# Mutations in a nanobody against a Rap1a immunity protein domain-containing protein

The target is a Rap1a immunity protein domain-containing protein from Alphaproteobacteria, possibly one domain of it.

Target sequence: MMKRLFFFALLFLSLPKQDVFAFEDRRTVELMLVGCRFQAQRPAPVRDAEWSQSFECRDALRTIVADGRRQPKFLSSCVPDSVTEHEIARAVVQILERNPERFKERFDIRATTALHEAWPCP

Starting nanobody, with both chains numbered sequentially rather than by an antibody scheme: QVQLQESGGGLVQAGGSLRLSCAASGHTFLIRIFGWFRQAPGKEREFVGAINWRSGSTSYADSVKDRFTISRDNAKNTVYLEMNNLKPEDTAVYYCAAFSYDEDYDSPDGRKYYWGQGTQVTVSS

Modelled complex:
Amino acid sequence: MMKRLFFFALLFLSLPKQDVFAFEDRRTVELMLVGCRFQAQRPAPVRDAEWSQSFECRDALRTIVADGRRQPKFLSSCVPDSVTEHEIARAVVQILERNPERFKERFDIRATTALHEAWPCP
Amino acid sequence: QVQLQESGGGLVQAGGSLRLSCAASGHTFLIRIFGWFRQAPGKEREFVGAINWRSGSTSYADSVKDRFTISRDNAKNTVYLEMNNLKPEDTAVYYCAAFSYDEDYDSPDGRKYYWGQGTQVTVSS
């Protein structure tokens, strides 16, 4: 009778609530590569039109790198501390650009596999 | 949609400190990154620093590193810029910016950018 209203009254049953608390990264390779190309060739954040996309890439890759050792063995990555964020972006860009037909796939998943290829854990 | 309102600008002597605030309202749960920018008269707008809203991770321009600190208060939907050891060359209009995604991620330009009106910071020697 009011089961859907009951879920609404429980907290706030907004349909996109899960995007905030049970986050799912829906950004595609196509979306992220623009900023990652800037990050790969620009060692510092850029100004104006490039700043948000470059920082977006750096921030996303920081998260994926931090989780790398906790991935299953077939996806794990171990990026050395000596590797710069510029170099990480460059490796990811180079690997992902090999397959433009996959640019609509999720960036987080594809970047995880790219980092595994570039820096597999022993 | 998101609205940003800066506050806290003013006149300060060299060597002084100032804290800017950027309060966000509207659909703020979609915001991923807040950024601070500044523009001095006759110059291009330049990046000052940014913060990841959820993690608190920060990045700064080299010119302000170790003098400026960005922080956030999630409960107030507010980002701060603490400016210490201010110099006359820090004189500028300071802008808050926010970056979010549309819920429609199927487009390369599914990003949304929001800018505040700016607040003047003047550092006298």

Every structure here is modelled, and whether a mutation strengthens, weakens or preserves binding is likewise computed, not measured.

## F99L and R111Y

Combining F99L and R111Y, both in CDR3, gives a mutant whose predicted affinity is lower than that of the reference, the best design so far (here the starting nanobody). In the reference, Phe99 packs against the target's Ser52 and Glu56. Arg111 forms a salt bridge with the target's Glu56, hydrogen-bonds to the backbone of Leu31 and touches Gln53. The mutant cannot be placed reliably, so its new contacts are unknown. Tyrosine is uncharged, so losing the charge pair with Glu56 may contribute. The reference stays as it is.

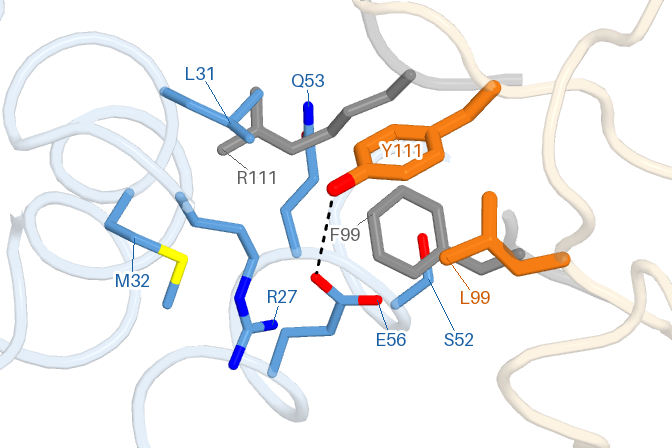
F99L and R111Y in close-up, with old side chains gray, new ones orange and the target's Arg27, Leu31, Ser52, Gln53 and Glu56 among the residues in blue. Each close-up shows one of several predicted models, with close polar atoms joined by dashes; some don't hold up in repeat predictions, and the text doesn't count them.

## S59N and Y101I

With S59N in CDR2 and Y101I in CDR3, predicted affinity is again lower than the reference's. Ser59 starts out packed on the target's Phe55 and hydrogen-bonded to Arg58, while Tyr101 lies against Arg27, Leu31 and Glu56 and hydrogen-bonds to Glu56. The model gives no dependable placement for Asn59 or Ile101. Isoleucine has neither an aromatic ring nor a hydroxyl, which plausibly costs the contact with Glu56, but the two mutations are not separated. Neither is kept.

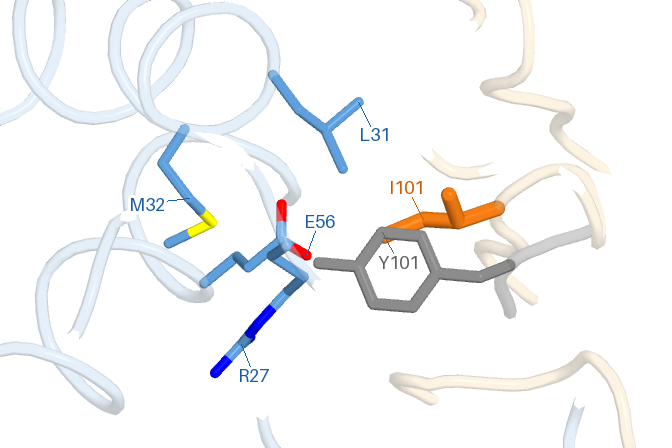
Y101I in close-up, with the target's Arg27, Leu31, Met32 and Glu56.

## I33F, F34M and R54Y

The mutant with I33F and F34M in CDR1 and R54Y in CDR2 has higher predicted affinity than the reference. Ile33 packs on the target's Phe55 and Glu56; Phe33 keeps both and adds Asp59. Position 34 has no steady target contact before or after. Arg54 grazes Asp19, Val20 and Phe23, and Tyr54 loses even that. Framework Phe37 also gains packing on Asp48. Phenylalanine's larger, aromatic surface may help, though no mutation is tested alone. All three join the new reference.

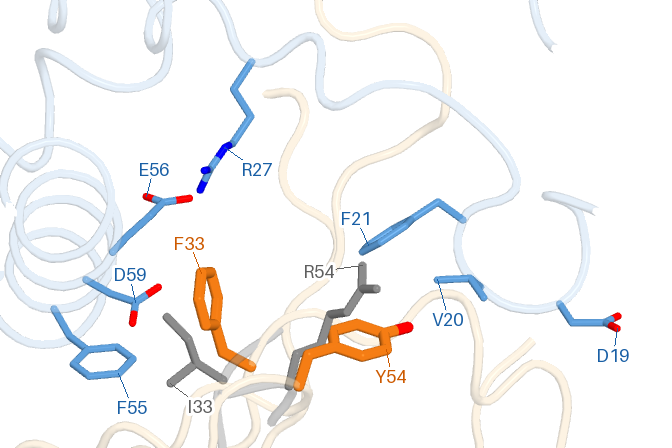
I33F and R54Y in close-up, with the target's Asp19, Val20, Phe55, Glu56 and Asp59 among the residues drawn.

## R111Y and Y113N

R111Y returns, now beside Y113N in the same loop, and predicted affinity is far lower than the reference's. As before, Arg111 pairs with the target's Glu56 and hydrogen-bonds to the backbone of Leu31. Tyr113 only skims Ser52 and Gln53. Since the mutant's pose is uncertain, nothing can be said about what Tyr111 or Asn113 touches. Loss of Arg111's charge again fits the result, but Y113N could share the blame. The reference is unchanged.

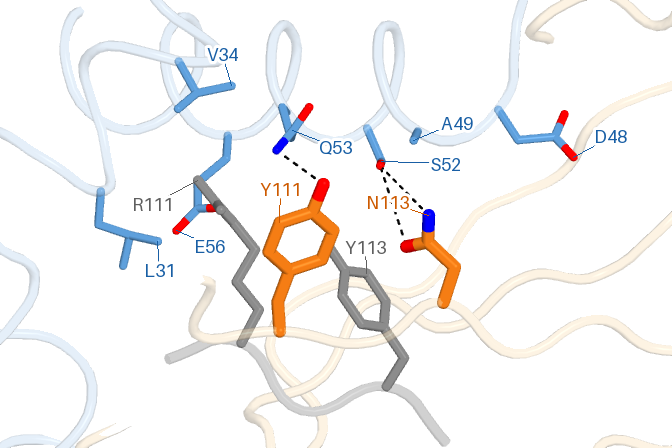
R111Y and Y113N in close-up, with the target's Leu31, Asp48, Ser52, Gln53 and Glu56 among the residues drawn.

## F33I and A50I

F33I restores the original CDR1 residue while A50I enlarges a CDR2 side chain, and this mutant's predicted affinity is lower. In the reference, Phe33 packs on the target's Phe55, Glu56 and Asp59, and Ala50 also rests on Phe55. The model does not settle on a pose for the pair. Isoleucine is bulkier than alanine and may crowd Phe55, but the loss of Phe33's ring is an equally open possibility. Phe33 and Ala50 remain.

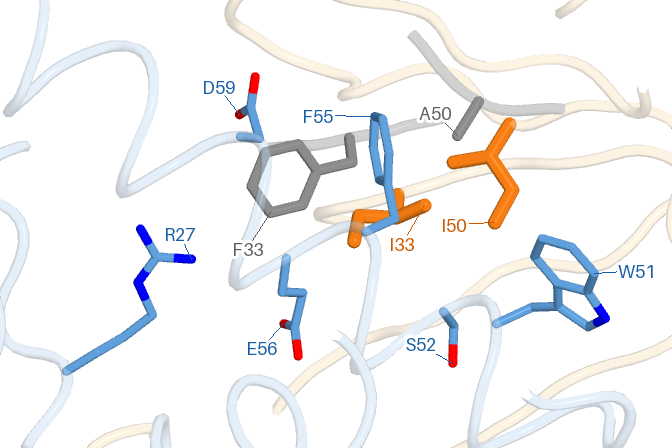
F33I and A50I in close-up, with the target's Trp51, Phe55, Glu56 and Asp59 among the residues drawn.

## F99T and P108M

For F99T and P108M, both in CDR3, predicted affinity is higher than the reference's. Phe99 by now merely brushes the target's Ser52, whereas Thr99 hydrogen-bonds to it and packs on it. Pro108 barely meets Glu30 and Leu31; Met108 packs on Leu31 and Gln53. The whole pose shifts: Phe33 gains Trp51, while Tyr101 loses its packing on Arg27 and Phe47 loses Trp51. Threonine's polarity suits a serine neighbour, a plausible part of the gain. Both mutations are carried forward.

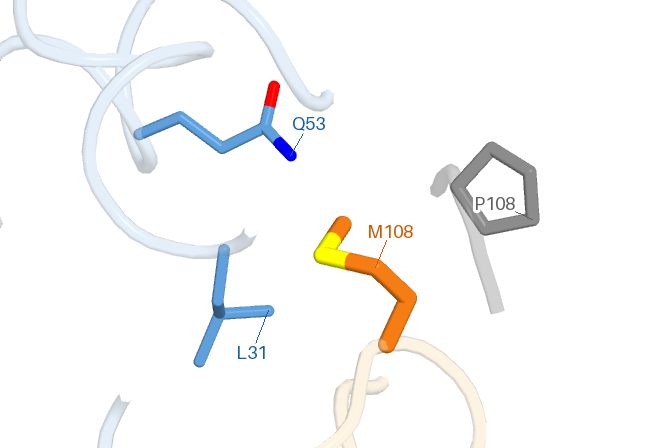
P108M in close-up, with the old binder laid onto the new pose and the target's Leu31 and Gln53 shown.

## S57M and D106N

S57M in CDR2 and D106N in CDR3 together produce a mutant with higher predicted affinity. Ser57 hydrogen-bonds to the target's Arg62, and Met57 packs on that same residue instead. Asp106 packs on Arg26 and Arg27 and forms a salt bridge with Arg26; Asn106 replaces this with hydrogen bonds to the backbone of Arg26 and Thr28. The contacts do not clearly explain the gain, since a salt bridge disappears. Met57 and Asn106 enter the reference.

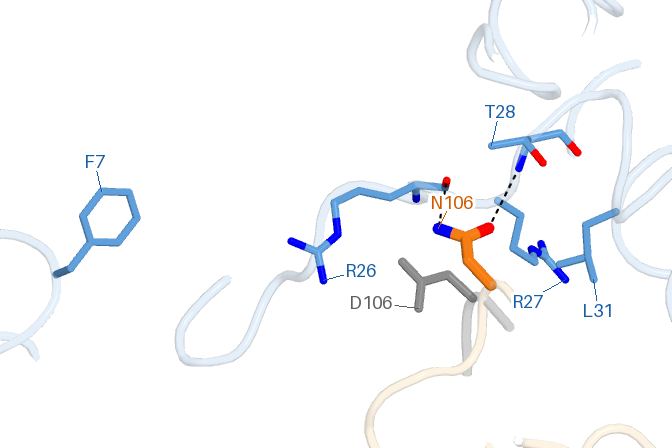
D106N in close-up, with the target's Arg26, Arg27, Thr28 and Leu31 among the residues drawn.

## G35A, S59A and S107P

The triple mutant G35A (CDR1), S59A (CDR2) and S107P (CDR3) has far lower predicted affinity than the reference. Ala35 packs on the target's Trp51, which Gly35 only grazes. Ala59 still packs on Phe55 and Arg58 but loses Ser59's hydrogen bond to Arg58, as expected for a side chain with no polar group. Residue 107 lightly touches Leu31 either way. Elsewhere, Thr99 loses its hydrogen bond to Ser52 and Tyr101 its bond to Glu56, although Arg32 gains a salt bridge with Glu56. The individual shares are unresolved, and the reference stands.

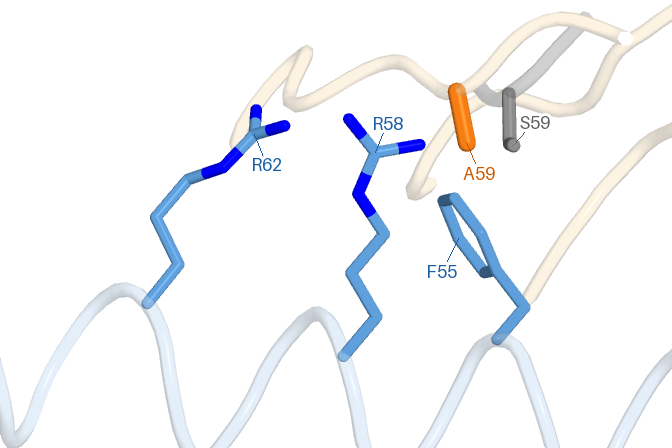
S59A in close-up, with the target's Phe55, Arg58 and Arg62.

## F33T and S59T

Pairing F33T in CDR1 with S59T in CDR2 leaves predicted affinity far lower. Phe33 packs on the target's Phe55 and Glu56; Thr33 touches Trp51 and Phe55 but loses Glu56. Thr59 keeps the hydrogen bond to Arg58 and the packing on Phe55, though not the packing on Arg58. At a distance, Asn106 loses its hydrogen bonds to the backbone of Arg26 and Thr28. Threonine is smaller than phenylalanine and has no ring, so it probably fills the space at position 33 less well. Neither mutation is adopted.

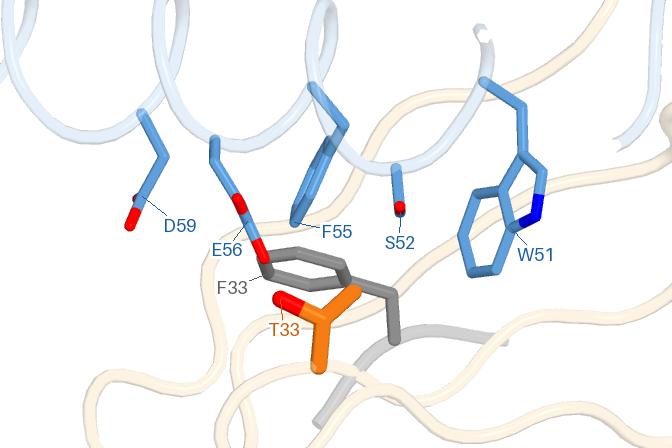
F33T in close-up, with the target's Trp51, Ser52, Phe55, Glu56 and Asp59.

## F33R, G35I and T58Y

Predicted affinity is far lower for the mutant carrying F33R and G35I in CDR1 and T58Y in CDR2. The reference has Phe33 on the target's Phe55 and Glu56, Gly35 at the edge of Trp51, and Thr58 hydrogen-bonding through its own backbone to Arg62. The mutant's position is too uncertain to read contacts from. Arginine's charge should suit Glu56, yet any such benefit does not outweigh the combined cost. The reference keeps all three original residues.

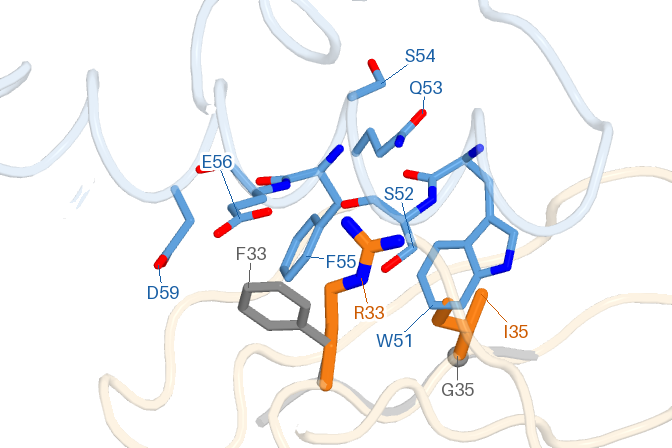
F33R and G35I in close-up, laid onto the earlier design's pose, with the target's Trp51, Phe55, Glu56 and Asp59 among the residues drawn.

## F33K, S55H and Y105E

Combining F33K (CDR1), S55H (CDR2) and Y105E (CDR3) also makes predicted affinity far lower. Phe33 has its usual packing on the target's Phe55 and Glu56, and Ser55 barely reaches Asp59. Tyr105 packs on Arg27 and hydrogen-bonds to the backbone of Glu24. No trustworthy pose emerges for the replacements. Lysine, like arginine, lacks an aromatic ring at position 33, which may matter more than its attraction to nearby acids. Nothing is carried forward.

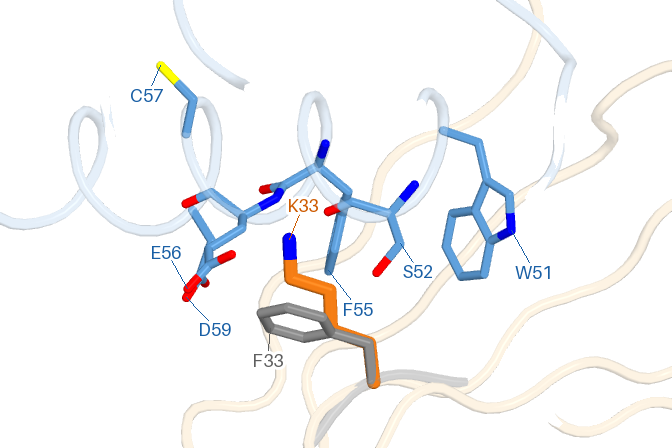
F33K in close-up, laid onto the earlier design's pose, with the target's Trp51, Phe55, Glu56 and Asp59 among the residues drawn.

## S55G and Y105K

S55G in CDR2 and Y105K in CDR3 yield a mutant with lower predicted affinity. Here the contacts can be followed. Gly55 gives up Ser55's faint touch on the target's Asp59. Lys105 loses both the packing on Arg27 and the hydrogen bond to the backbone of Glu24, leaving only a glancing contact with Leu31. Glutamate and lysine both remove the tyrosine ring, so its loss is a likelier common cause than either charge. Ser55 and Tyr105 stay in the reference.

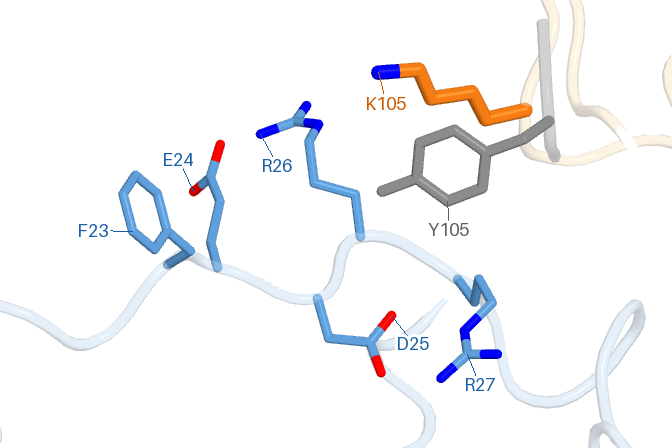
Y105K in close-up, with the target's Phe23, Glu24, Asp25, Arg26 and Arg27.

## A97Y, S107R and Y113D

A97Y, S107R and Y113D, all in CDR3, combine into a mutant of far lower predicted affinity. Ala97 packs on the target's Trp51, Ser107 lightly touches Leu31, and Tyr113 packs on Ala49 and Ser52. The modelled pose of the mutant is unreliable, so these contacts have no readable successors. Tyrosine is much larger than alanine and may not fit beside Trp51, although the other two mutations could be equally responsible. The reference does not change.

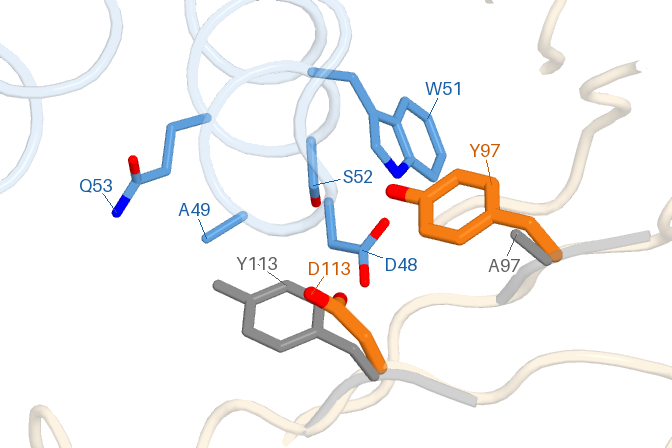
Y113D and A97Y in close-up, laid onto the earlier design's pose, with the target's Asp48, Ala49, Trp51, Ser52 and Gln53.

## M57N, S59Y and R111Y

This mutant joins M57N and S59Y in CDR2 to R111Y in CDR3, and its predicted affinity is higher than the reference's. Met57 packs on the target's Arg62; Asn57 instead packs on and hydrogen-bonds to Asp59. Tyr59 retains the packing on Phe55 and Arg58, but its hydrogen bond goes to Asp59 rather than Arg58. Tyr111 trades Arg111's salt bridge with Glu56 for a hydrogen bond to Arg27 and packing on Leu31, Gln53 and Glu56. As the pose shifts, the binder's Arg32 forms its own salt bridge with Glu56, which may compensate for the charge lost at 111. All three mutations enter the reference.

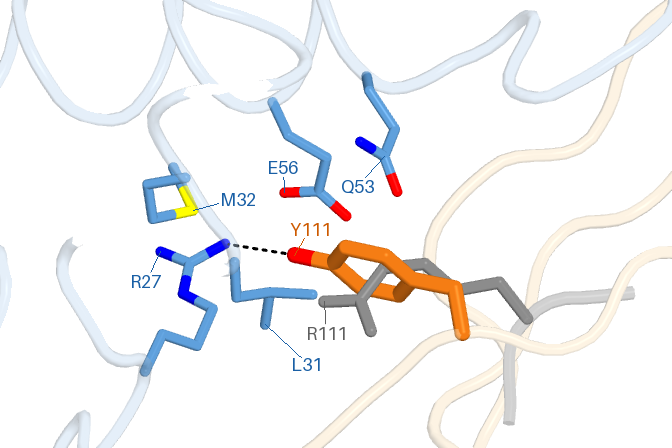
R111Y in close-up, with the target's Arg27, Leu31, Met32, Gln53 and Glu56.

## F33Y, N52T and Y111F

F33Y (CDR1), N52T (CDR2) and Y111F (CDR3) are small changes in shape, but together they bring far lower predicted affinity. In the reference, Phe33 packs on the target's Trp51, Ser52, Phe55 and Glu56, Asn52 hydrogen-bonds to Asp59, and Tyr111 hydrogen-bonds to Arg27. The model cannot fix the mutant's pose. Phenylalanine has no hydroxyl, so Phe111 cannot replace the side-chain bond to Arg27, one plausible loss among three. The reference is retained.

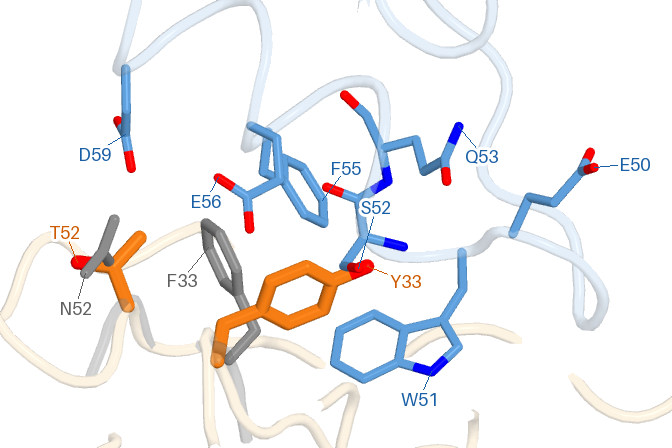
F33Y and N52T in close-up, laid onto the earlier design's pose, with the target's Trp51, Ser52, Phe55, Glu56 and Asp59 among the residues drawn.

## N52E, Y59F and Y101K

With N52E and Y59F in CDR2 and Y101K in CDR3, predicted affinity is far lower. Asn52 and Tyr59 each hydrogen-bond to the target's Asp59, Tyr59 also packs on Phe55 and Arg58, and Tyr101 packs on Arg27. No confident placement is available for the new side chains. Glutamate near Asp59 and lysine near Arg27 would each bring like charges together, a likely penalty. All three original residues are kept.

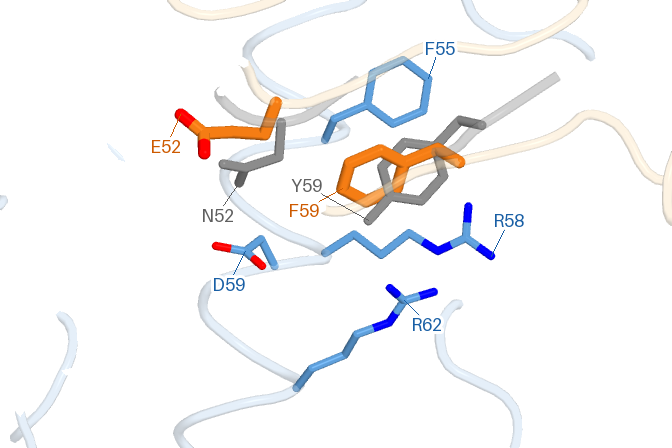
Y59F and N52E in close-up, with the target's Phe55, Arg58, Asp59 and Arg62.

## A97V, M108Q and G110V

The CDR3 mutations A97V, M108Q and G110V leave predicted affinity about the same as the reference's. Val97 still packs on the target's Trp51, and Val110 touches Leu31 as lightly as Gly110 does. Met108 packs on Asp25 and Arg26; Gln108 keeps Arg26, loses Asp25 and hydrogen-bonds to the backbone of Glu24 and Arg26. Framework Phe37 gains Asp48 as Trp115 loses Trp51. The gains and losses may simply balance. With no clear improvement, the reference stays in place.

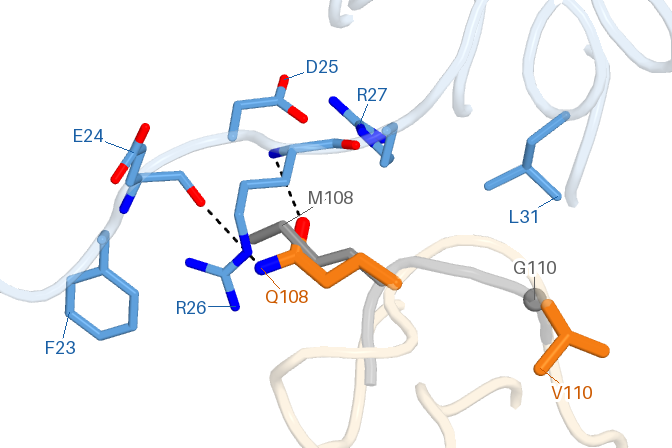
M108Q and G110V in close-up, with the target's Glu24, Asp25, Arg26, Arg27 and Leu31 among the residues drawn.

## R32W, N106Y and S107W

R32W in CDR1, together with N106Y and S107W in CDR3, results in far lower predicted affinity. Arg32 sits near the target's Arg27, a like charge, but packs on Glu56 and forms a salt bridge with it. Trp32 packs on Phe6 instead. Tyr106 gains packing and a hydrogen bond with Arg26, and Trp107 just touches Arg26. The pose shifts, and Tyr111 exchanges its hydrogen bond to Arg27 for one to Glu56. Tryptophan is uncharged and cannot replace the salt bridge, a probable part of the loss. The reference again stands.

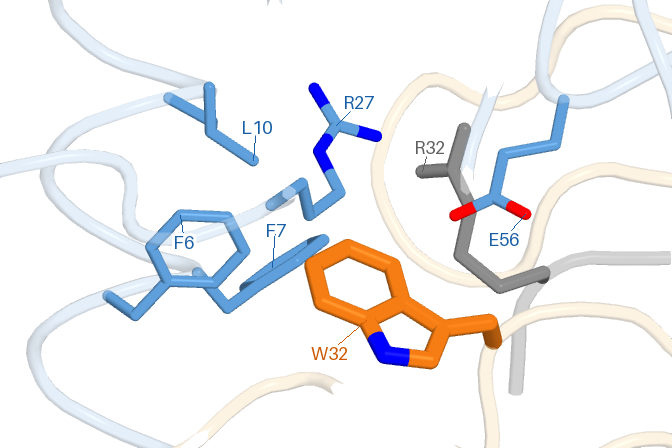
R32W in close-up, with the target's Phe6, Phe7, Leu10, Arg27 and Glu56.

## The overall best design

The best design is the reference created by M57N, S59Y and R111Y, which also carries I33F, F34M, R54Y, F99T, P108M and D106N. Its predicted affinity is far higher than the starting nanobody's, and its modelled interface is confident.

Best nanobody sequence: QVQLQESGGGLVQAGGSLRLSCAASGHTFLIRFMGWFRQAPGKEREFVGAINWYSGNTYYADSVKDRFTISRDNAKNTVYLEMNNLKPEDTAVYYCAATSYDEDYNSMDGYKYYWGQGTQVTVSS

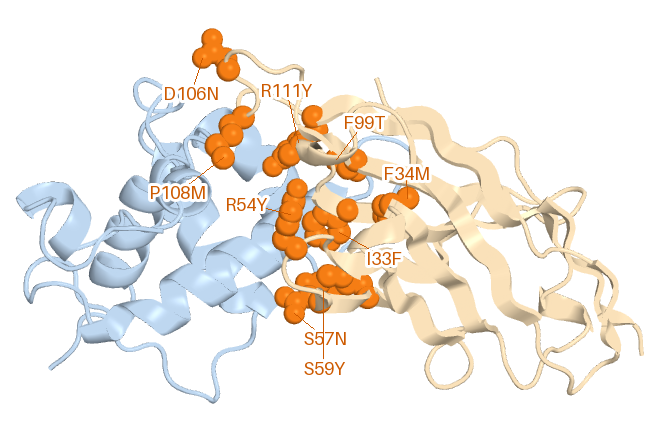
The whole complex, with the target pale blue, the binder pale orange and the side chains that differ from the start shown as orange spheres.

## What this target wants from a binder

The predictions favor phenylalanine at position 33, facing the target's Trp51, Phe55 and Glu56. Isoleucine, threonine, arginine, lysine and tyrosine all appear there in weaker mutants, though always with other mutations. Around Asp59, they favor polar, uncharged side chains: Asn52, Asn57 and Tyr59. Glutamate at 52 is best avoided.

In CDR3, Thr99 suits Ser52, while Tyr101 and Tyr105 are worth keeping near the target's arginine-rich loop. Tyr113 also appears worth keeping, since asparagine and aspartate both occur in far weaker mutants. Tyr111 depends on context: it accompanies two losses early on, then a gain once the surrounding residues change and Arg32 pairs with Glu56. That makes Arg32 worth preserving.

Beside Trp51, position 97 tolerates alanine or valine, but tyrosine is a risk. Position 108 accepts methionine or glutamine. Gly35 is safest left alone, since both replacements fall in far weaker mutants. Because nearly every lesson comes from combined mutations, each is a preference to test singly, not a settled rule.